# Reading a nanobody's interface with a PqqD family protein

The target is a PqqD family protein from Alteromonadaceae: MPNKPNAVKLAESALVQKVSEEMVILDVNNGQYYTLNEVAADMVELVRLGSSTDEIVNAICSQYDAKESEVEADLHALLATLLDKQLVYSVD

The starting binder is a nanobody: QVQLVESGGGLVQAGGSLRLSCAASGRTYSIRKMGWFRQAPGKEREFVAVVRWKRDDTDYAHSVKGRFTISRDNAKNTVYLQMNSLKPEDTAVYYCAVDNNLITPSGSYYWGQGTQVTVSS

Folding the sequences together gives this model.
Amino acid sequence: MPNKPNAVKLAESALVQKVSEEMVILDVNNGQYYTLNEVAADMVELVRLGSSTDEIVNAICSQYDAKESEVEADLHALLATLLDKQLVYSVD
Amino acid sequence: QVQLVESGGGLVQAGGSLRLSCAASGRTYSIRKMGWFRQAPGKEREFVAVVRWKRDDTDYAHSVKGRFTISRDNAKNTVYLQMNSLKPEDTAVYYCAVDNNLITPSGSYYWGQGTQVTVSS
Repeated sequence: MPNKPNAVKLAESALVQKVSEEMVILDVNNGQYYTLNEVAADMVELVRLGSSTDEIVNAICSQYDAKESEVEADLHALLATLLDKQLVYSVD
Repeated sequence: QVQLVESGGGLVQAGGSLRLSCAASGRTYSIRKMGWFRQAPGKEREFVAVVRWKRDDTDYAHSVKGRFTISRDNAKNTVYLQMNSLKPEDTAVYYCAVDNNLITPSGSYYWGQGTQVTVSS
């Protein structure tokens, strides 16, 4: 059983606002906020659109001309952080 | 991962100039900003200057504004610090810093090894 989700959704408590090319997520349960850089903001926008992790990796690789292995590792690290903070949940 | 290679430090007389360079390599596609911090003996590491990687958006510590200029060359993943009108109080180890973190505050800057700048009176 993989330790990494194939798909996630934003939790209702995660309020998202795009700011310039970046993103702020506010956790309404504890008042904590997080700033996502441009790459992470694009990743989370694709989460909001219902994209799978494989689809997100492909889109980011194309958009940033980046190595698939690096993007995949970064996406899974980001999702692990968001899962740990209960800002997203797995829907596999 | 990201690696930082700093150059340009040294000894200079007060009133003189130095130009620091810092080249990033490795995982550079997600760089958000790069900049410089410094640490004098017995003091905390302090912010000097930063530039956003996608915009001409710069910020400076008050103590260096007007004397130091930060610039970037995105094709080379390199940041520069032009230091003019140097004063003895600018003497410090200067650290290159890069923020390629996807999410803050869960991440921190990656740091270079530092380069010594010594300004003699």

The site combines a helical surface (V39, A40, M43, Y64, D74, L78), strand residues Y33 to L36, the adjoining N37, and the acidic E22 and E38. Numbering is sequential along each chain, with no antibody scheme. All structures and outcomes here are computed, and none has been measured.

Each variant is compared with the reference, the best design so far.

## 1. L102Y

In the binder's CDR3, L102 lies against target V39, A40, D74 and L78 and makes a backbone hydrogen bond with N37. Is L102Y bad news for predicted binding?

Result: Yes, it is. No reliable pose emerges, so we can only guess that tyrosine is too bulky or polar here.

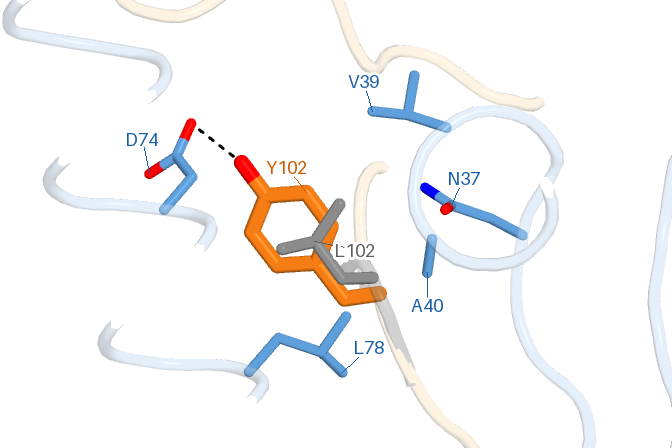
L102Y beside target N37, V39, A40, D74 and L78, with the old side chain gray, the new one orange and target residues blue. Only one of the repeated predictions is pictured each time, with dashes for its possible hydrogen bonds; a bond that most other predictions lack is treated as absent in the text.

## 2. L102I

Isoleucine is the same size as the leucine on that patch. Is modelled binding worse or better with L102I?

Result: Worse. Again the binder cannot be placed with confidence. Branching next to the backbone may fit poorly.

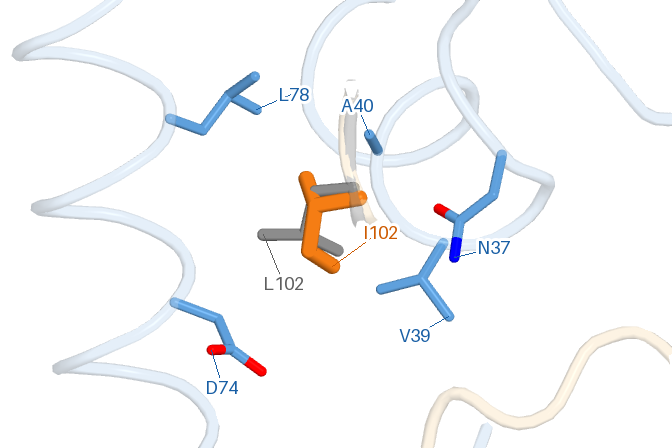
L102I with target N37, V39, A40, D74 and L78.

## 3. I103H

Next in CDR3, I103 touches target Y34, L36, L78 and T81. Is I103H predicted to bind more strongly than the reference?

Result: No, about equally. Histidine keeps only L36, and binder L102 loses L78. The contacts do not explain why this costs so little.

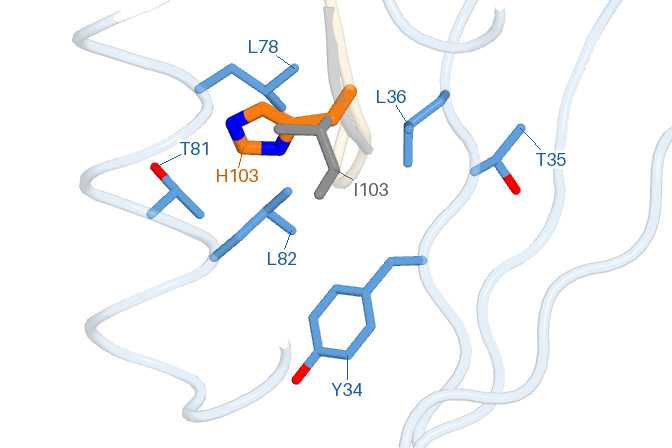
I103H with target Y34, L36, L78 and T81.

## 4. S30G

In CDR1, S30 touches target V39 and bonds to N37 through its backbone. Would S30G be worth keeping for predicted binding?

Result: Not especially; little changes. The V39 contact and binder R52's salt bridge to E22 go, but glycine keeps the backbone bond, which may matter more.

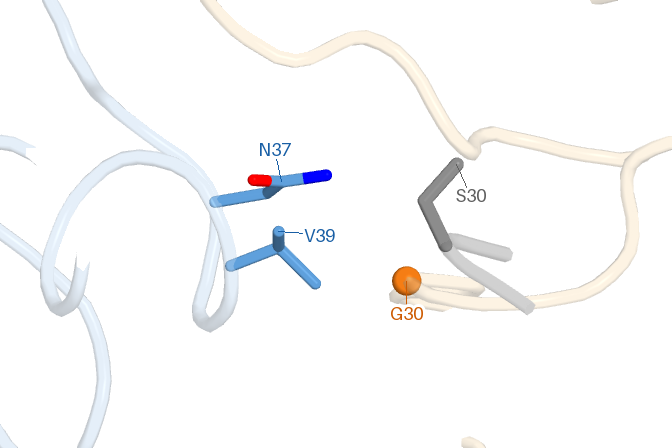
S30G with target N37 and V39.

## 5. R32I

R32, in CDR1, forms a salt bridge with target E22 and rests on N37. Would R32I strengthen the modelled grip?

Result: No, it weakens it. There is no dependable pose to inspect, but isoleucine offers an acid no polar partner.

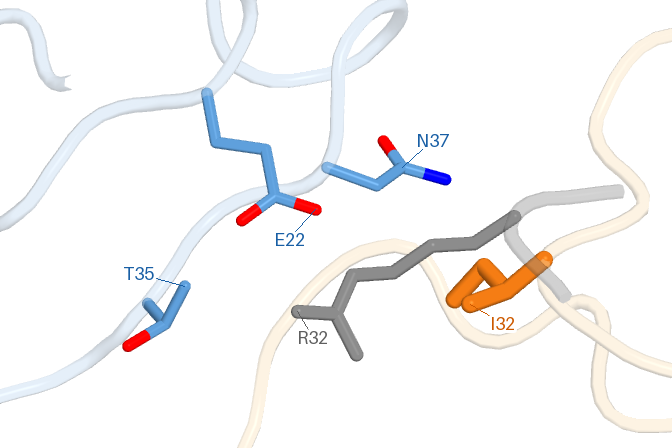
R32I with target E22, T35 and N37.

## 6. R27K and K54R

R27, in CDR1, touches target E70 and pairs with D74; K54, in CDR2, pairs with E38. Are R27K and K54R together bad news for predicted binding?

Result: No, good news, and this variant becomes the reference. Both salt bridges survive, and R54 also reaches Y64. Binder L102 gains M43, while it and S30 lose V39. The broader reach of arginine may help, but neither mutation can be credited alone.

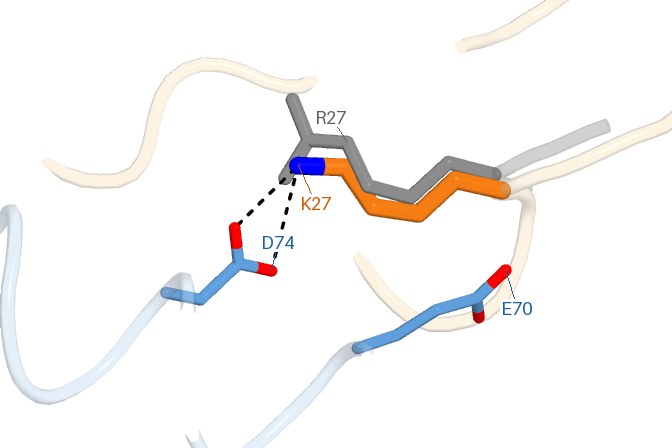
R27K with target E70 and D74.

## 7. L102Y

Binder L102 now sits against target A40, M43, D74 and L78. In this setting, is computed binding worse or better with L102Y?

Result: Worse. Tyrosine keeps the N37 backbone bond and L78 and gains A77, but leaves A40, M43 and D74. Binder R52 adds a bond to the S20 backbone. The ring seems to sit away from leucine's niche.

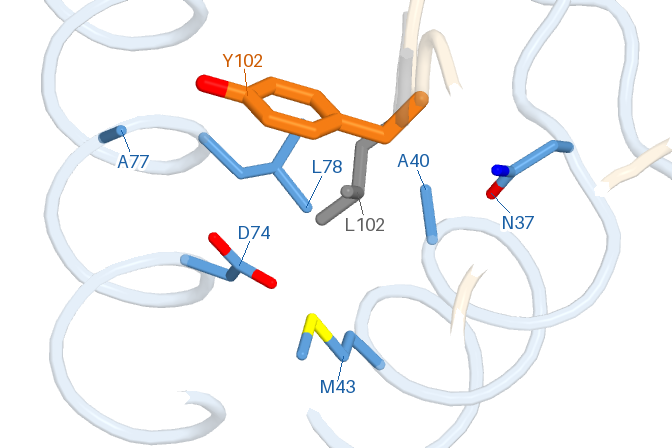
L102Y with target A40, M43, D74, A77 and L78.

## 8. R32L

Binder R32 still touches target E22 and N37, pairing its charge with E22. Is R32L a stronger predicted binder than the reference?

Result: No, weaker. Leucine touches both residues but loses the salt bridge, suggesting that packing alone is insufficient beside this acid.

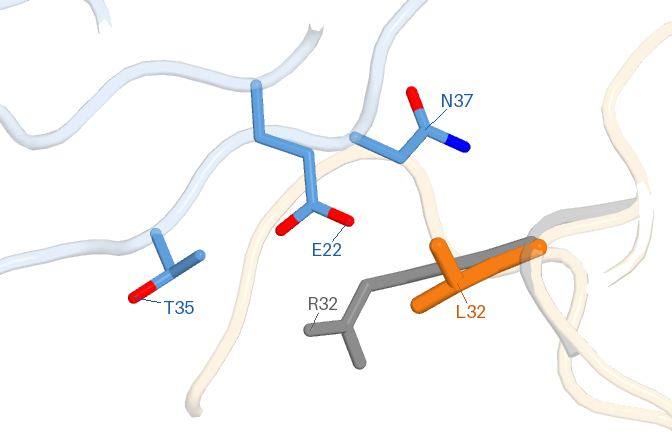
R32L with target E22, T35 and N37.

## 9. L102F

Return to binder L102, against target A40, M43, D74 and L78. Would L102F be worth adopting for predicted binding?

Result: Not especially; it is about level, and leucine stays. Phenylalanine trades L78 for V39 and keeps the rest. A ring can apparently fit, so tyrosine's hydroxyl is its likelier problem.

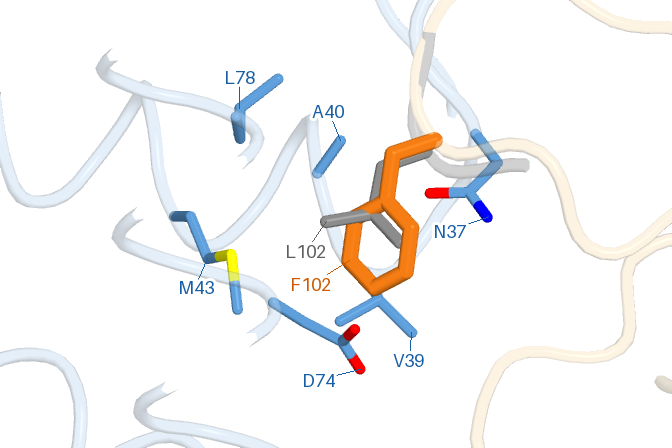
L102F with target V39, A40, M43, D74 and L78.

## 10. L102S

Serine puts a small, polar side chain on the same patch. Would L102S tighten the modelled hold?

Result: No, it loosens it. Only the backbone bond with target N37 remains, so the lost hydrophobic packing probably matters.

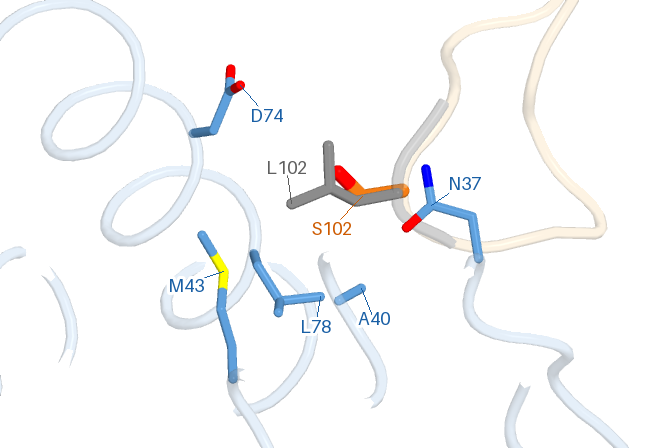
L102S with target N37, A40, M43, D74 and L78.

## 11. Y29W

In CDR1, Y29 nestles among target V39, Y64, A66, V71 and D74, hydrogen-bonding to D74. Does Y29W spell trouble for predicted binding?

Result: Yes, and the loss is large. Tryptophan keeps those neighbours, but its hydrogen bond goes to E70, and binder L102 trades M43 for V39. The D74 bond or tyrosine's exact fit may be hard to replace.

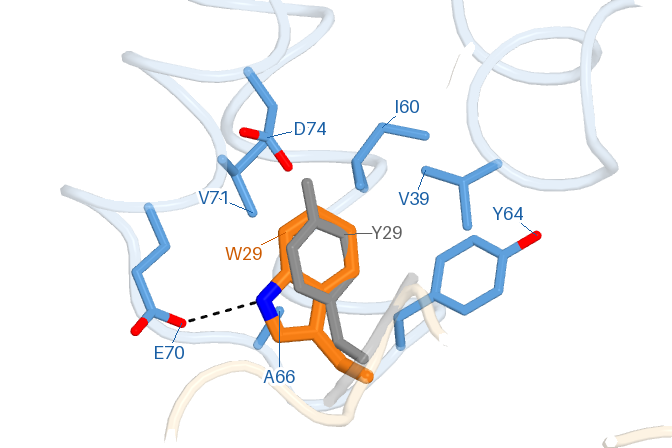
Y29W with target V39, Y64, A66, E70, V71 and D74.

## 12. R55F and T104Q

R55, in CDR2, hydrogen-bonds to target S20; T104, in CDR3, pairs its backbone with that of T35. Is modelled binding worse or better with R55F and T104Q?

Result: Neither, and the pair is not kept. F55 gives up S20 and touches E21, while Q104 preserves the backbone bond. The two effects could be small or could cancel.

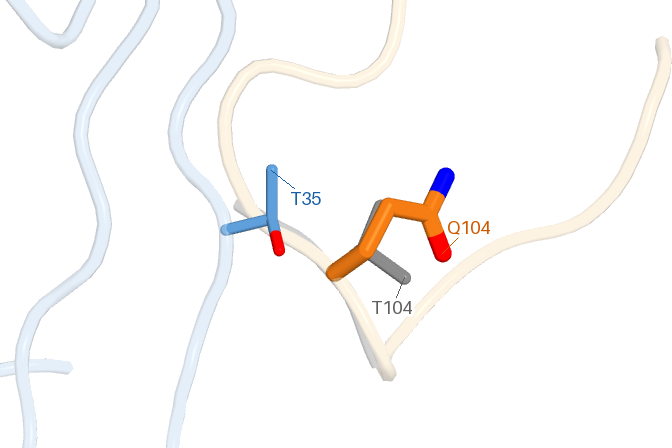
T104Q with target T35.

## 13. P105T

P105, in CDR3, rests on target Y34. Is P105T expected to bind more strongly than the reference?

Result: Yes, and it becomes the reference. T105 makes hydrogen bonds with target T35, and binder T104 adds one. Binder Y29 gains E70 and R55 bonds to the S20 backbone, though I103 loses Y34. Threonine has a backbone NH and a hydroxyl that proline lacks, which probably helps the loop fasten to the strand.

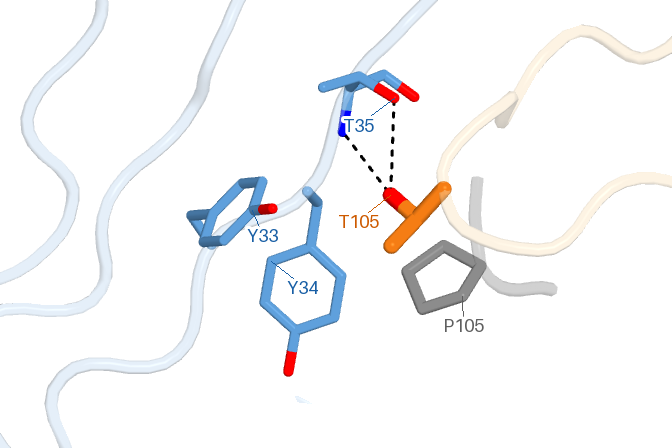
P105T with target Y33, Y34 and T35.

## 14. R32Y

Binder R32 retains its salt bridge with target E22 and its contact with N37. Would R32Y be worth keeping for predicted binding?

Result: Yes, binding improves, giving a new reference. Tyrosine touches both residues and hydrogen-bonds to E22. Binder R55 exchanges its S20 backbone bond for a salt bridge with E22, and R52 gains one with E38. A long hydrogen-bond donor seems sufficient here, with nearby arginines supplying the charge.

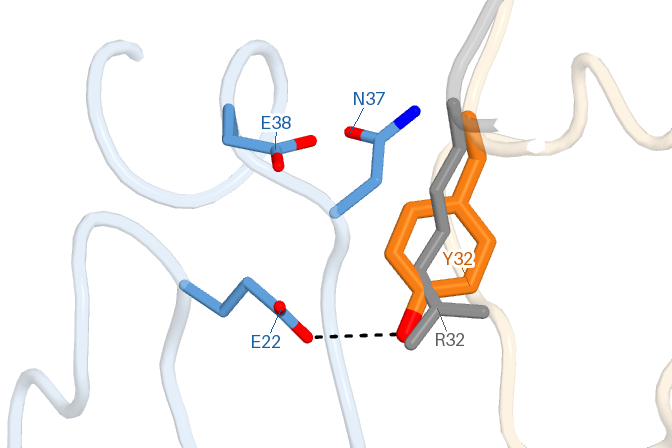
R32Y with target E22, N37 and E38.

## 15. Y32N

Binder Y32 now bonds to target E22 and lies against N37. Would Y32N strengthen the computed grip?

Result: No, it weakens it. Asparagine bonds to N37 but seems too short to reach E22. The salt bridges just gained by binder R52 and R55 disappear, although R54 picks one up with E38.

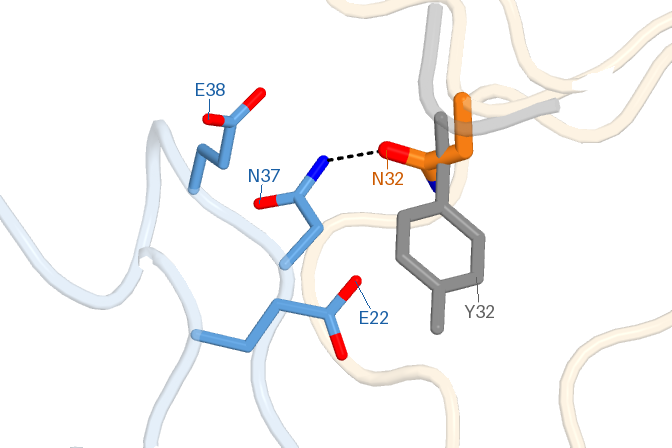
Y32N with target E22, N37 and E38.

## 16. T104Q

Binder T104 now makes backbone and side-chain hydrogen bonds with target T35 and touches N37. Is T104Q alone bad news for predicted binding?

Result: Yes. Glutamine touches T35 but keeps only the backbone bond, and binder T105 loses a bond too; R54's renewed salt bridge with E38 does not compensate. The mutation seemed harmless alongside R55F, perhaps because this network had yet to form.

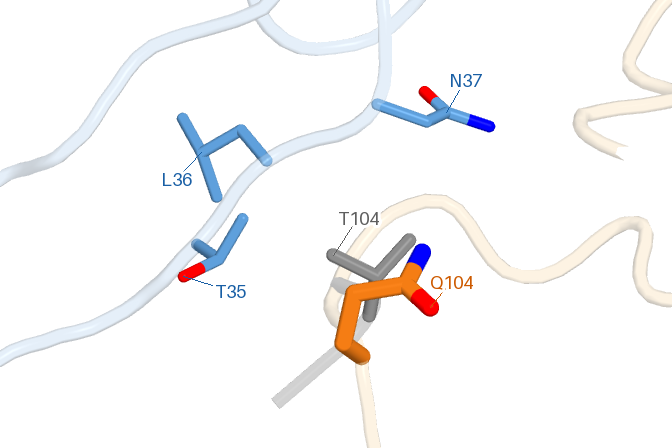
T104Q with target T35, L36 and N37.

## What the target wants

The best design carries R27K, R32Y, K54R and P105T. It is predicted to bind far better than the start, with a confidently modelled interface: QVQLVESGGGLVQAGGSLRLSCAASGKTYSIYKMGWFRQAPGKEREFVAVVRWRRDDTDYAHSVKGRFTISRDNAKNTVYLQMNSLKPEDTAVYYCAVDNNLITTSGSYYWGQGTQVTVSS

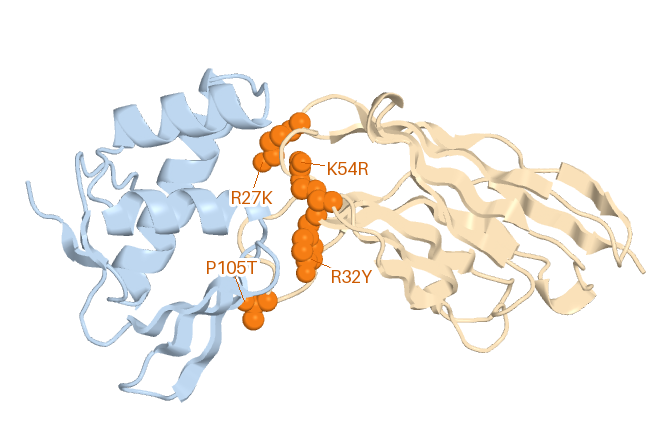
The final complex, with the target pale blue, the binder pale orange and side chains that differ from the start as orange spheres.

The predictions favor a CDR3 fastened along target T35 and N37, with threonines at binder positions 104 and 105. Position 102 suits leucine or phenylalanine against target A40 and M43. In CDR1, they favor tyrosine at 29, bonded to target D74, and at 32, reaching E22. Basic residues at binder 27, 52, 54 and 55 complement the surrounding acids, while 30 and 103 each tolerate the one substitution tried.

They disfavor tryptophan at 29; tyrosine, isoleucine or serine at 102; aliphatic or short polar side chains at 32; and glutamine at 104 once threonine occupies 105.